# Nanobody variants against the enamine deaminase RidA

The nanobody covers a mostly helical patch, together with part of a neighboring strand, on the enamine deaminase RidA from an unclassified Acidobacteriota bacterium.

Target sequence: MKKTTTLLLLVLVTVAPVAAQKLEKINPPGLSKPASGTYTQIVRAGKLLFIAGQTATNSEGKVVGPGMKEQVDQVFANLLTALKSQGADFSQVVKMTTYVTSISEFRAPDVAAVRARWVGSSPPANTLVQIQQLADPAYKVEIEATAVLP

Starting nanobody sequence: QVQLVESGGGLVQPGGSLRLSCAASGFTFDDPNLEWMGWFRQAPGQGLEAVAAIYEYDRSDYYADSVKGRFTISRDNSKNTLYLQMNSLRAEDTAVYYCAAFLEDSGGSGNETLYWGQGTLVTVSS

A model of the two together, with the target as the first chain:
């Protein structure tokens, strides 16, 4: 009669792929939904959280601005919305890549005040690059992030 | 190590004047990595606001619209000290004022470090 051992072996093989190896693709409330359907706002792979590049687009899909200060504030707000939807905050961000149309505008004192309010005293690894243009010419800044969940 | 120490805060009546000082150590004002130095403030329950700054690379000044014509930023390189002369003070100027220095990492990694002082309280009240 019974074959508990065979079931136990199958459970060990199948349980591991369900939780730790599954990719979760998430468009959280509070972020604009990708209109083209060509990307997802968040991909979660176990404890790793990959956040698509956030632009100065508010939850209604409108571009905030036109200034760098307002756009940076909106981009960080969008990053926090993505993080909080997964039970995280900026303390779990390990890497950011920052794309700007003007490094001098991004480093200006008024923008520095905005950046300090969001990131605080323990910043993640970062790449800052100046580029010719983002996907919409109205964008001045885009930031993508990777986080490690608790 | 970089340190910024503010002084000169206090209680002053509306229309009065005050001069803030920020003694810097760990770098000199001709440091090639220094992008700018400036003054920031935070009123109770408000977000941090940039008040005034001096850009090192072109010596230009930044002023918030709310303080233009009333505040003057300056520095004395021989004393390694940044100043903020505040004239015609108003109740809405009440805040903790912070000195800040923005330095870029000389290693070429693109890292940026924003150093802060501990703050000095300015209260404008009759």
């Amino acid at each position: 009669m019974k074959k508990t051992t065979t079931l136990l072996l199958l459970v060990l093989v199948t349980v591991a792929p369900v939780a730790a190896q599954k990719l979760e693709k998430i468009n959280p409330p509070g972020l604009s939904k990708p209109a083209s359907g060509t990307y997802t706002q968040i991909v979660r792979a176990g404890k790793l959280l990959f956040i698509a590049g956030q632009t100065a687009t508010n939850s209604e899909g409108k571009v905030v601005g036109p200034g760098m200060k307002e756009q940076v504030d909106q981009v960080f707000a969008n990053l926090l919305t993505a993080l909080k939807s997964q039970g995280a905050d900026f303390s779990q961000v390990v890497k950011m890549t920052t794309y700007v149309t003007s490094i001098s505008e991004f480093r200006a004192p008024d923008v520095a005040a905005v950046r300090a309010r969001w990131v605080g005293s323990s910043p993640p690894a970062n790449t800052l690059v100046q580029i010719q243009q983002l996907a919409d010419p109205a964008y001045k800044v885009e930031i993508e992030a990777t986080a490690v969940l608790p | 190590q970089v340190q910024l120490v503010e002084s000169g805060g206090g209680l002053v009546q509306p229309g009065g004047s005050l001069r803030l000082s920020c003694a810097a150590s760990g770098f000199t004002f001709d440091d090639p990595n220094l992008e700018w130095m400036g003054w920031f403030r935070q009123a109770p329950g408000q977000g941090l606001e940039a008040v005034a700054a001096i850009y090192e690379y072109d010596r230009s000044d930044y002023y918030a619209d709310s303080v233009k014509g009333r505040f003057t930023i300056s520095r004395d390189n021989s004393k390694n000290t940044l100043y903020l002369q505040m004239n015609s003070l108003r109740a809405e100027d009440t805040a903790v004022y912070y000195c800040a220095a923005f330095l870029e990492d000389s290693g070429g990694s693109g890292n940026e470090t924003l150093y802060w002082g501990q703050g000095t309280l300015v209260t404008v009240s009759s």

On the target, the helical patch runs from Arg107 to Arg117 and the strand segment from Asn126 to Leu128. Numbering is sequential along each chain and follows no antibody scheme. All structures and outcomes here are computed, and none is measured in an assay. Each round mutates the baseline, meaning the best design so far.

## Round 1: E35A and N111Q

Introducing E35A and N111Q sharply decreases predicted affinity. In the starting design, binder Glu35 only grazes target Arg107, and binder Asn111 only grazes target Asn126. The variant cannot be placed reliably, and such faint contacts do not explain so large a loss.

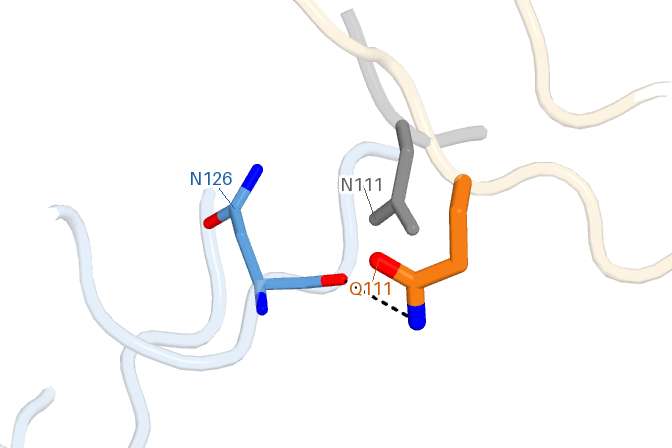
N111Q beside target Asn126, with the old side chain gray, the new one orange and the target blue. Here and below, any dashes link polar atoms that lie close in one sampled model; some don't hold up in repeat predictions, and the text doesn't count them.

## Round 2: W36Y and A53L

Modelled binding with W36Y and A53L worsens greatly. Binder Trp36 hydrogen-bonds to the backbone of target Arg107 and rests against Pro109 and Ala112, while binder Ala53 meets the same proline. No dependable complex emerges. Tyrosine may miss the hydrogen bond, or leucine may crowd the proline.

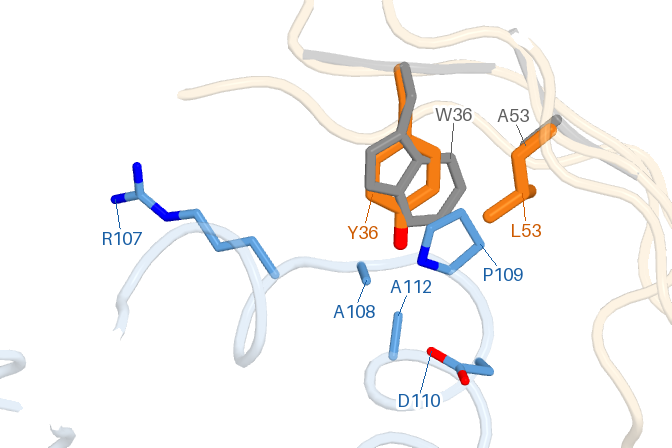
W36Y and A53L laid onto the baseline pose, near target Arg107, Pro109 and Ala112.

## Round 3: W36I and E104D

With W36I and E104D, computed binding comes out far weaker than the baseline, and the binder's placement is uncertain. Isoleucine lacks the indole NH that Trp36 can offer the backbone of target Arg107. Shortening binder Glu104 may also strain its salt bridge to that arginine.

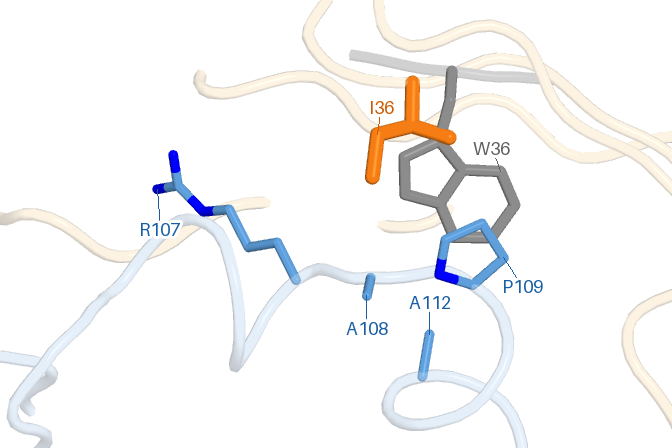
W36I near target Arg107, Pro109 and Ala112.

## Round 4: E35S and G110Q

Calculations indicate that E35S and G110Q disfavor complex formation. Both original residues only brush target Arg107, and the variant has no trustworthy pose, so the contacts leave the loss unexplained. The starting design remains the baseline.

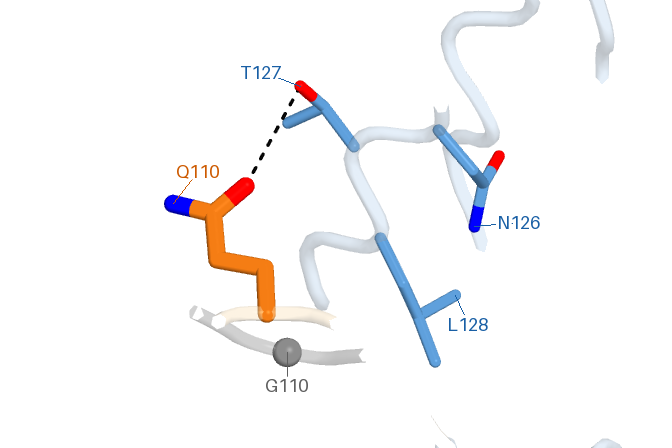
G110Q near target Asn126, Thr127 and Leu128.

## Round 5: E35I and E112D

The variant with E35I and E112D shows a predicted affinity gain and becomes the baseline. In CDR1, Ile35 packs against target Arg107, plausibly along its aliphatic stem. In CDR3, the shorter Asp112 keeps the salt bridges to target Arg107 and Arg115. Either mutation could be responsible.

Elsewhere, binder Asn111 gains a hydrogen bond to the backbone of target Asn126. Binder Phe40 trades target Pro109 for Ala112, and binder Leu48 stops packing against target Arg117.

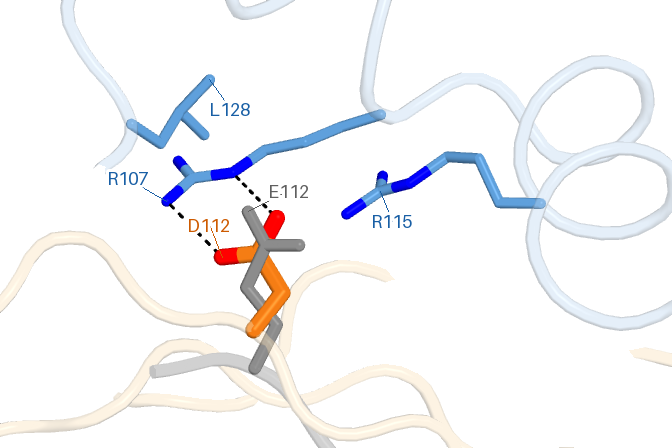
E112D near target Arg107, Arg115 and Leu128.

## Round 6: Y55H and S109N

Y55H and S109N render the binder much less potent in the prediction, with no reliable placement. In the baseline, binder Tyr55 lies against target Pro109, while binder Ser109 skims the strand. Aromatic rings pair well with proline, and the smaller, more polar histidine may cover it poorly.

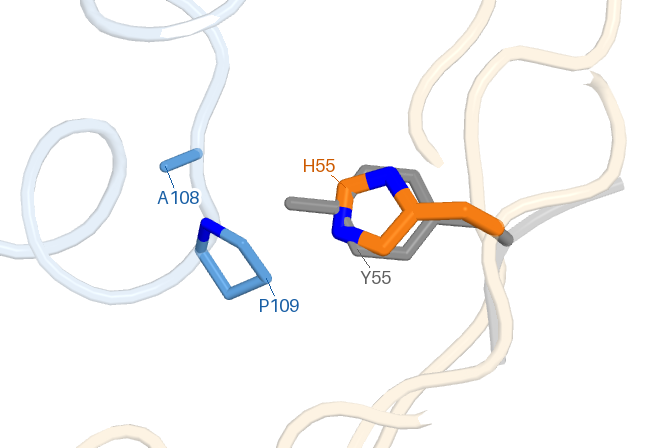
Y55H near target Ala108 and Pro109.

## Round 7: Y55N and D112E

Introducing Y55N and D112E decreases predicted affinity. Binder Asn55 loses contact with target Pro109, whereas binder Glu112 retains the salt bridges. The binder also loses Phe40's packing against target Ala112 and Asn111's bond to target Asn126. Uncovering the proline is a plausible cause, though it is not isolated.

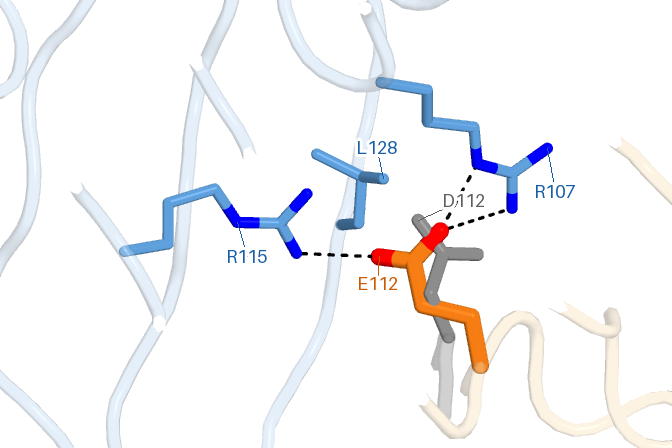
D112E near target Arg107, Arg115 and Leu128.

## Round 8: E56A and D61T

Predicted binding with E56A and D61T improves, and both join the baseline. Neither CDR2 position touches the target steadily before or after, so contacts do not explain the gain. Removing negative charge might ease longer-range repulsion or alter the loop's shape.

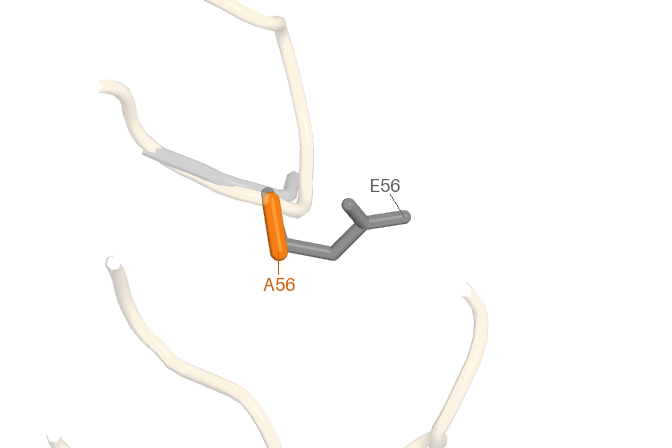
E56A, with no target residue close enough to be drawn.

## Round 9: E104Y and S109F

With E104Y and S109F, modelled binding comes out weaker than the baseline. Binder Tyr104 packs against target Arg107 but cannot form the salt bridge. Binder Phe109 just reaches target Asn126, whose backbone bond to binder Asn111 disappears. The added rings apparently fail to make up for the polar contacts lost.

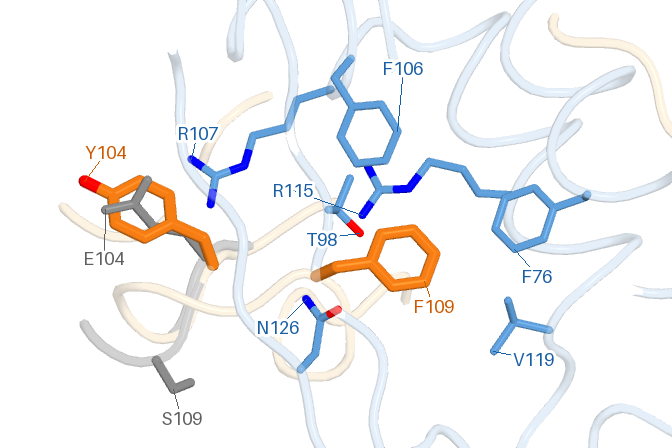
S109F and E104Y, with the old binder laid onto the new pose, near target Arg107, Arg115 and Asn126.

## Round 10: G110W and D112E

Calculations indicate that G110W and D112E together are roughly neutral toward complex formation, so neither is kept. Binder Trp110 spreads over target Asn126, Thr127 and Leu128, and binder Glu112 preserves the salt bridges. Binder Asn111 moves its hydrogen bond from target Asn126 to Arg107. The strand seems to accommodate bulk here, although gains and losses may cancel.

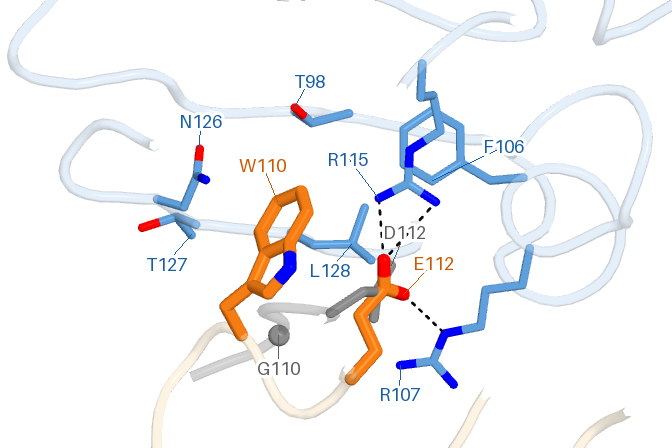
D112E and G110W near target Arg107, Arg115, Asn126, Thr127 and Leu128.

## Round 11: W36L and N111L

The variant with W36L and N111L shows a large predicted affinity loss. Binder Leu36 still meets target Pro109 but gives up Ala112 and the bond to the Arg107 backbone. Binder Leu111 stays against target Asn126 without bonding to it. Hydrophobic contact alone seems insufficient at one or both positions.

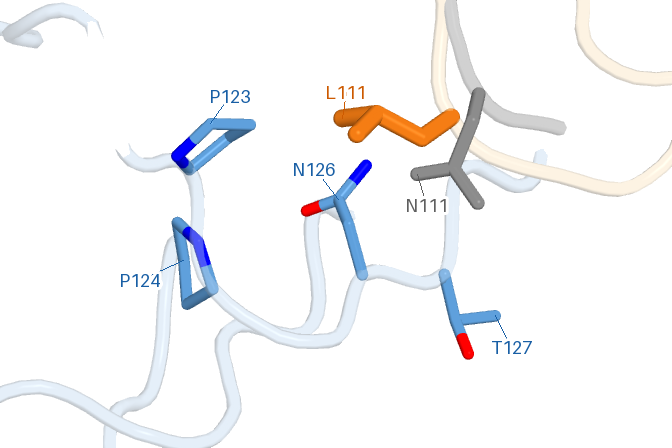
N111L near target Pro123, Pro124, Asn126 and Thr127.

## Round 12: F102S and D112W

F102S and D112W are predicted to render the binder less potent. Binder Ser102 loses phenylalanine's packing against target Arg107 and Ala112. Binder Trp112 touches target Phe106, Arg107, Arg115 and Leu128 but has no charge to pair with the arginines. Either the lost packing or the lost salt bridges could explain the decline.

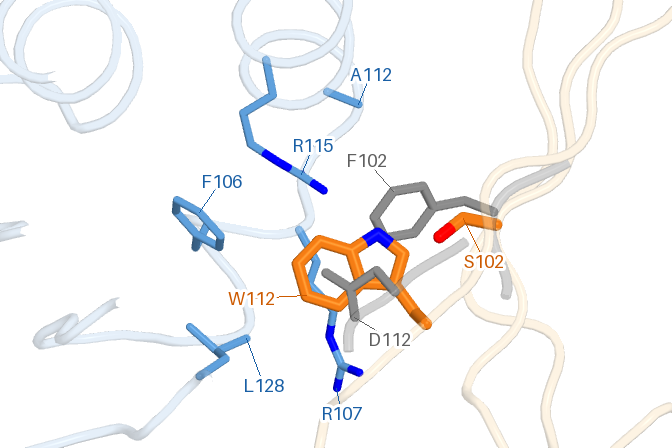
D112W and F102S near target Phe106, Arg107, Ala112, Arg115 and Leu128.

## Round 13: Y55L and D112E

Introducing Y55L and D112E greatly decreases computed affinity. Binder Glu112 maintains the salt bridges to target Arg107 and Arg115, but binder Leu55 has no lasting contact with target Pro109. This suggests that the proline calls for a broad ring and that hydrophobicity is not enough, though D112E may contribute.

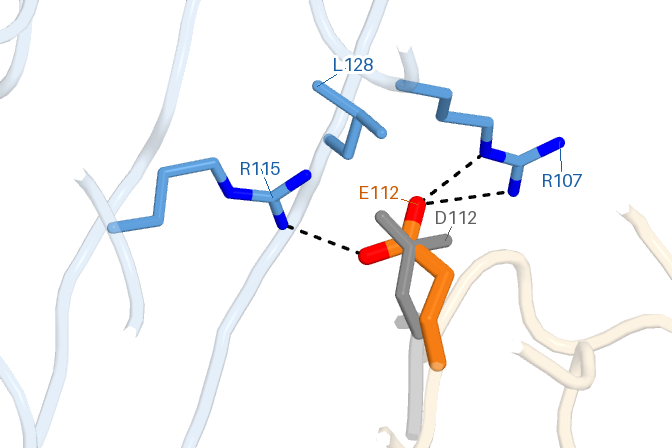
D112E beside target Arg107, Arg115 and Leu128.

## Round 14: W36L and G110T

Predicted binding with W36L and G110T worsens sharply. Binder Leu36 again keeps only target Pro109, and binder Tyr55 now slips off that proline. Binder Thr110 merely skims the strand. As in round 11, binder Trp116 gains contact with target Ala116, perhaps because the nanobody shifts without the Trp36 indole.

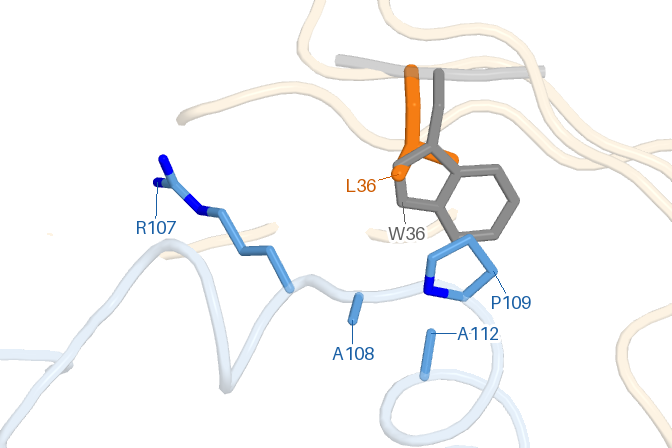
W36L near target Arg107, Pro109 and Ala112.

## Round 15: Y55A and N111T

With Y55A and N111T, computed binding comes out far weaker than the baseline, and no convincing pose is found. Alanine is probably too small to cover target Pro109, and threonine may be too short to bond to the backbone of target Asn126.

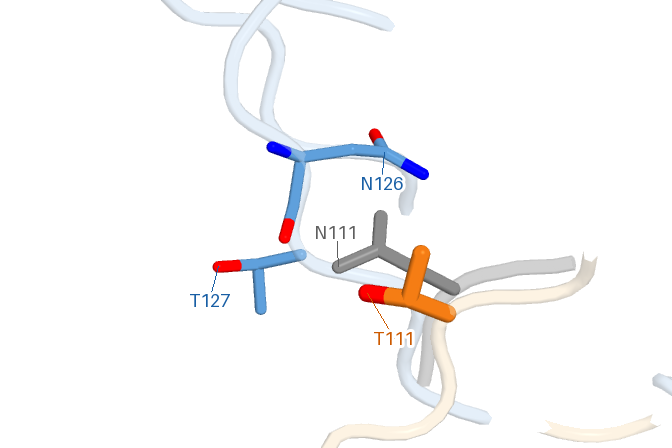
N111T near target Asn126 and Thr127.

## Round 16: E104Q and D112Y

Calculations indicate that E104Q and D112Y strongly disfavor complex formation. Together they remove the carboxylates that pair with target Arg107 and Arg115. The variant's geometry is uncertain, but leaving these arginines without acidic partners is a likely cause.

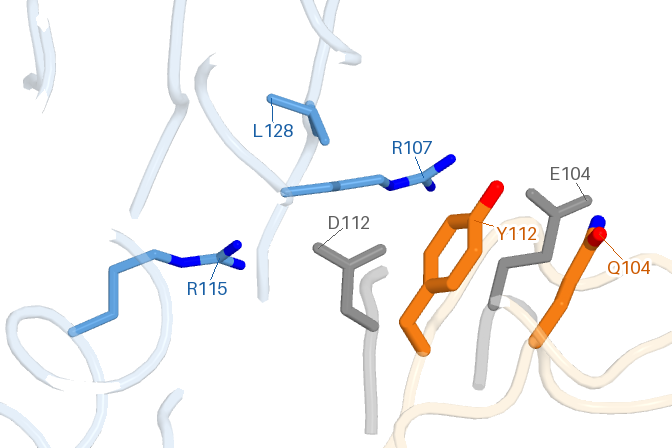
D112Y and E104Q laid onto the baseline pose, near target Arg107, Arg115 and Leu128.

## Round 17: Y55P and S109V

The variant with Y55P and S109V shows a large predicted affinity loss. Binder Pro55 loses contact with target Pro109 and may distort CDR2, while binder Val109 only brushes the strand. Target Asn126 gains a hydrogen bond with the backbone of binder Gly110 but loses its bond to binder Asn111.

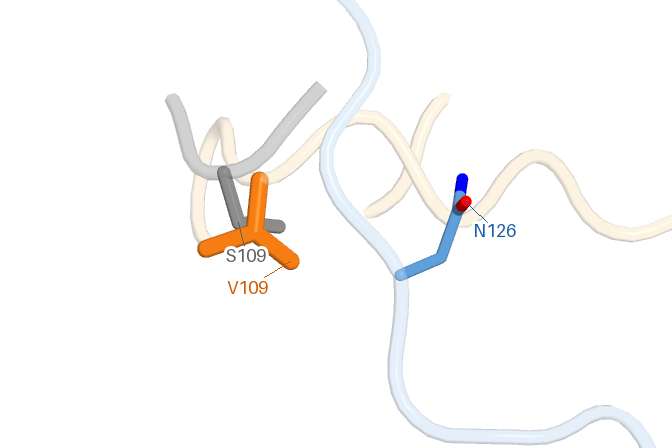
S109V near target Asn126.

## Round 18: Y57S and F102L

Y57S and F102L are predicted to render the binder more potent, and both are kept. Binder position 57 has no stable target contact with either residue. Binder Leu102 stays against target Arg107 but no longer reaches target Ala112. Leucine may fit better beside the arginine, but the contacts do not establish why the pair helps.

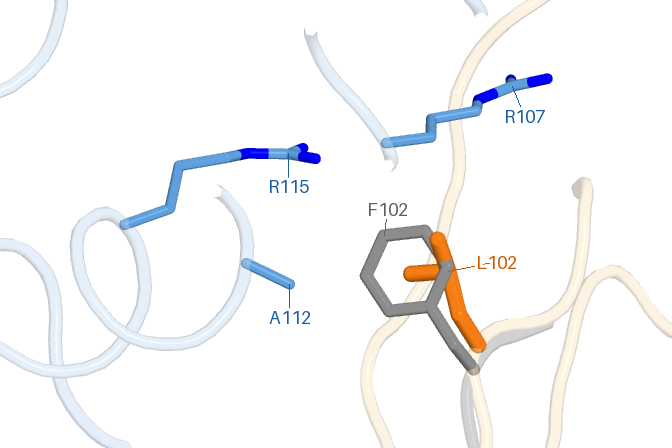
F102L near target Arg107, Ala112 and Arg115.

## The best design

The round 18 design ranks highest, with predicted binding far better than the start. It carries E35I, E56A, Y57S, D61T, F102L and E112D.

Final sequence: QVQLVESGGGLVQPGGSLRLSCAASGFTFDDPNLIWMGWFRQAPGQGLEAVAAIYASDRSTYYADSVKGRFTISRDNSKNTLYLQMNSLRAEDTAVYYCAALLEDSGGSGNDTLYWGQGTLVTVSS

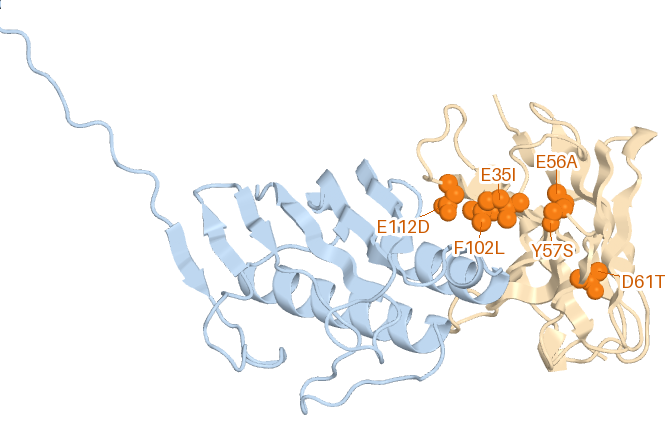
The whole final complex, with the target pale blue, the binder pale orange and side chains that differ from the start as orange spheres.

## What this target wants from a binder

The predictions favor a binder built around target Arg107 and Pro109. Because the mutations come in pairs, the preferences at single positions are inferences.

Around target Pro109, the favored binder residues are Trp36, which also bonds to the target backbone, and Tyr55. Every variant replacing either ranks lower. Binder Ala50, Ala53 and Tyr62 complete this packing, and framework Phe40 covers target Ala112 and Ala113.

Around target Arg107, the predictions favor hydrophobic side chains beside an acid. Binder Ile35 and Leu102 supply packing, and binder Asp112 forms salt bridges to target Arg107 and Arg115. Binder Glu104 also seems worth keeping, since variants replacing it all rank lower, although its salt bridge is not among the final contacts. At the strand, the predictions favor binder Asn111, which hydrogen-bonds to target Asn126.

The changes to avoid, on these predictions, are shrinking the aromatics over the proline, neutralizing the acids that face the arginines and trading hydrogen bonds for hydrophobic bulk.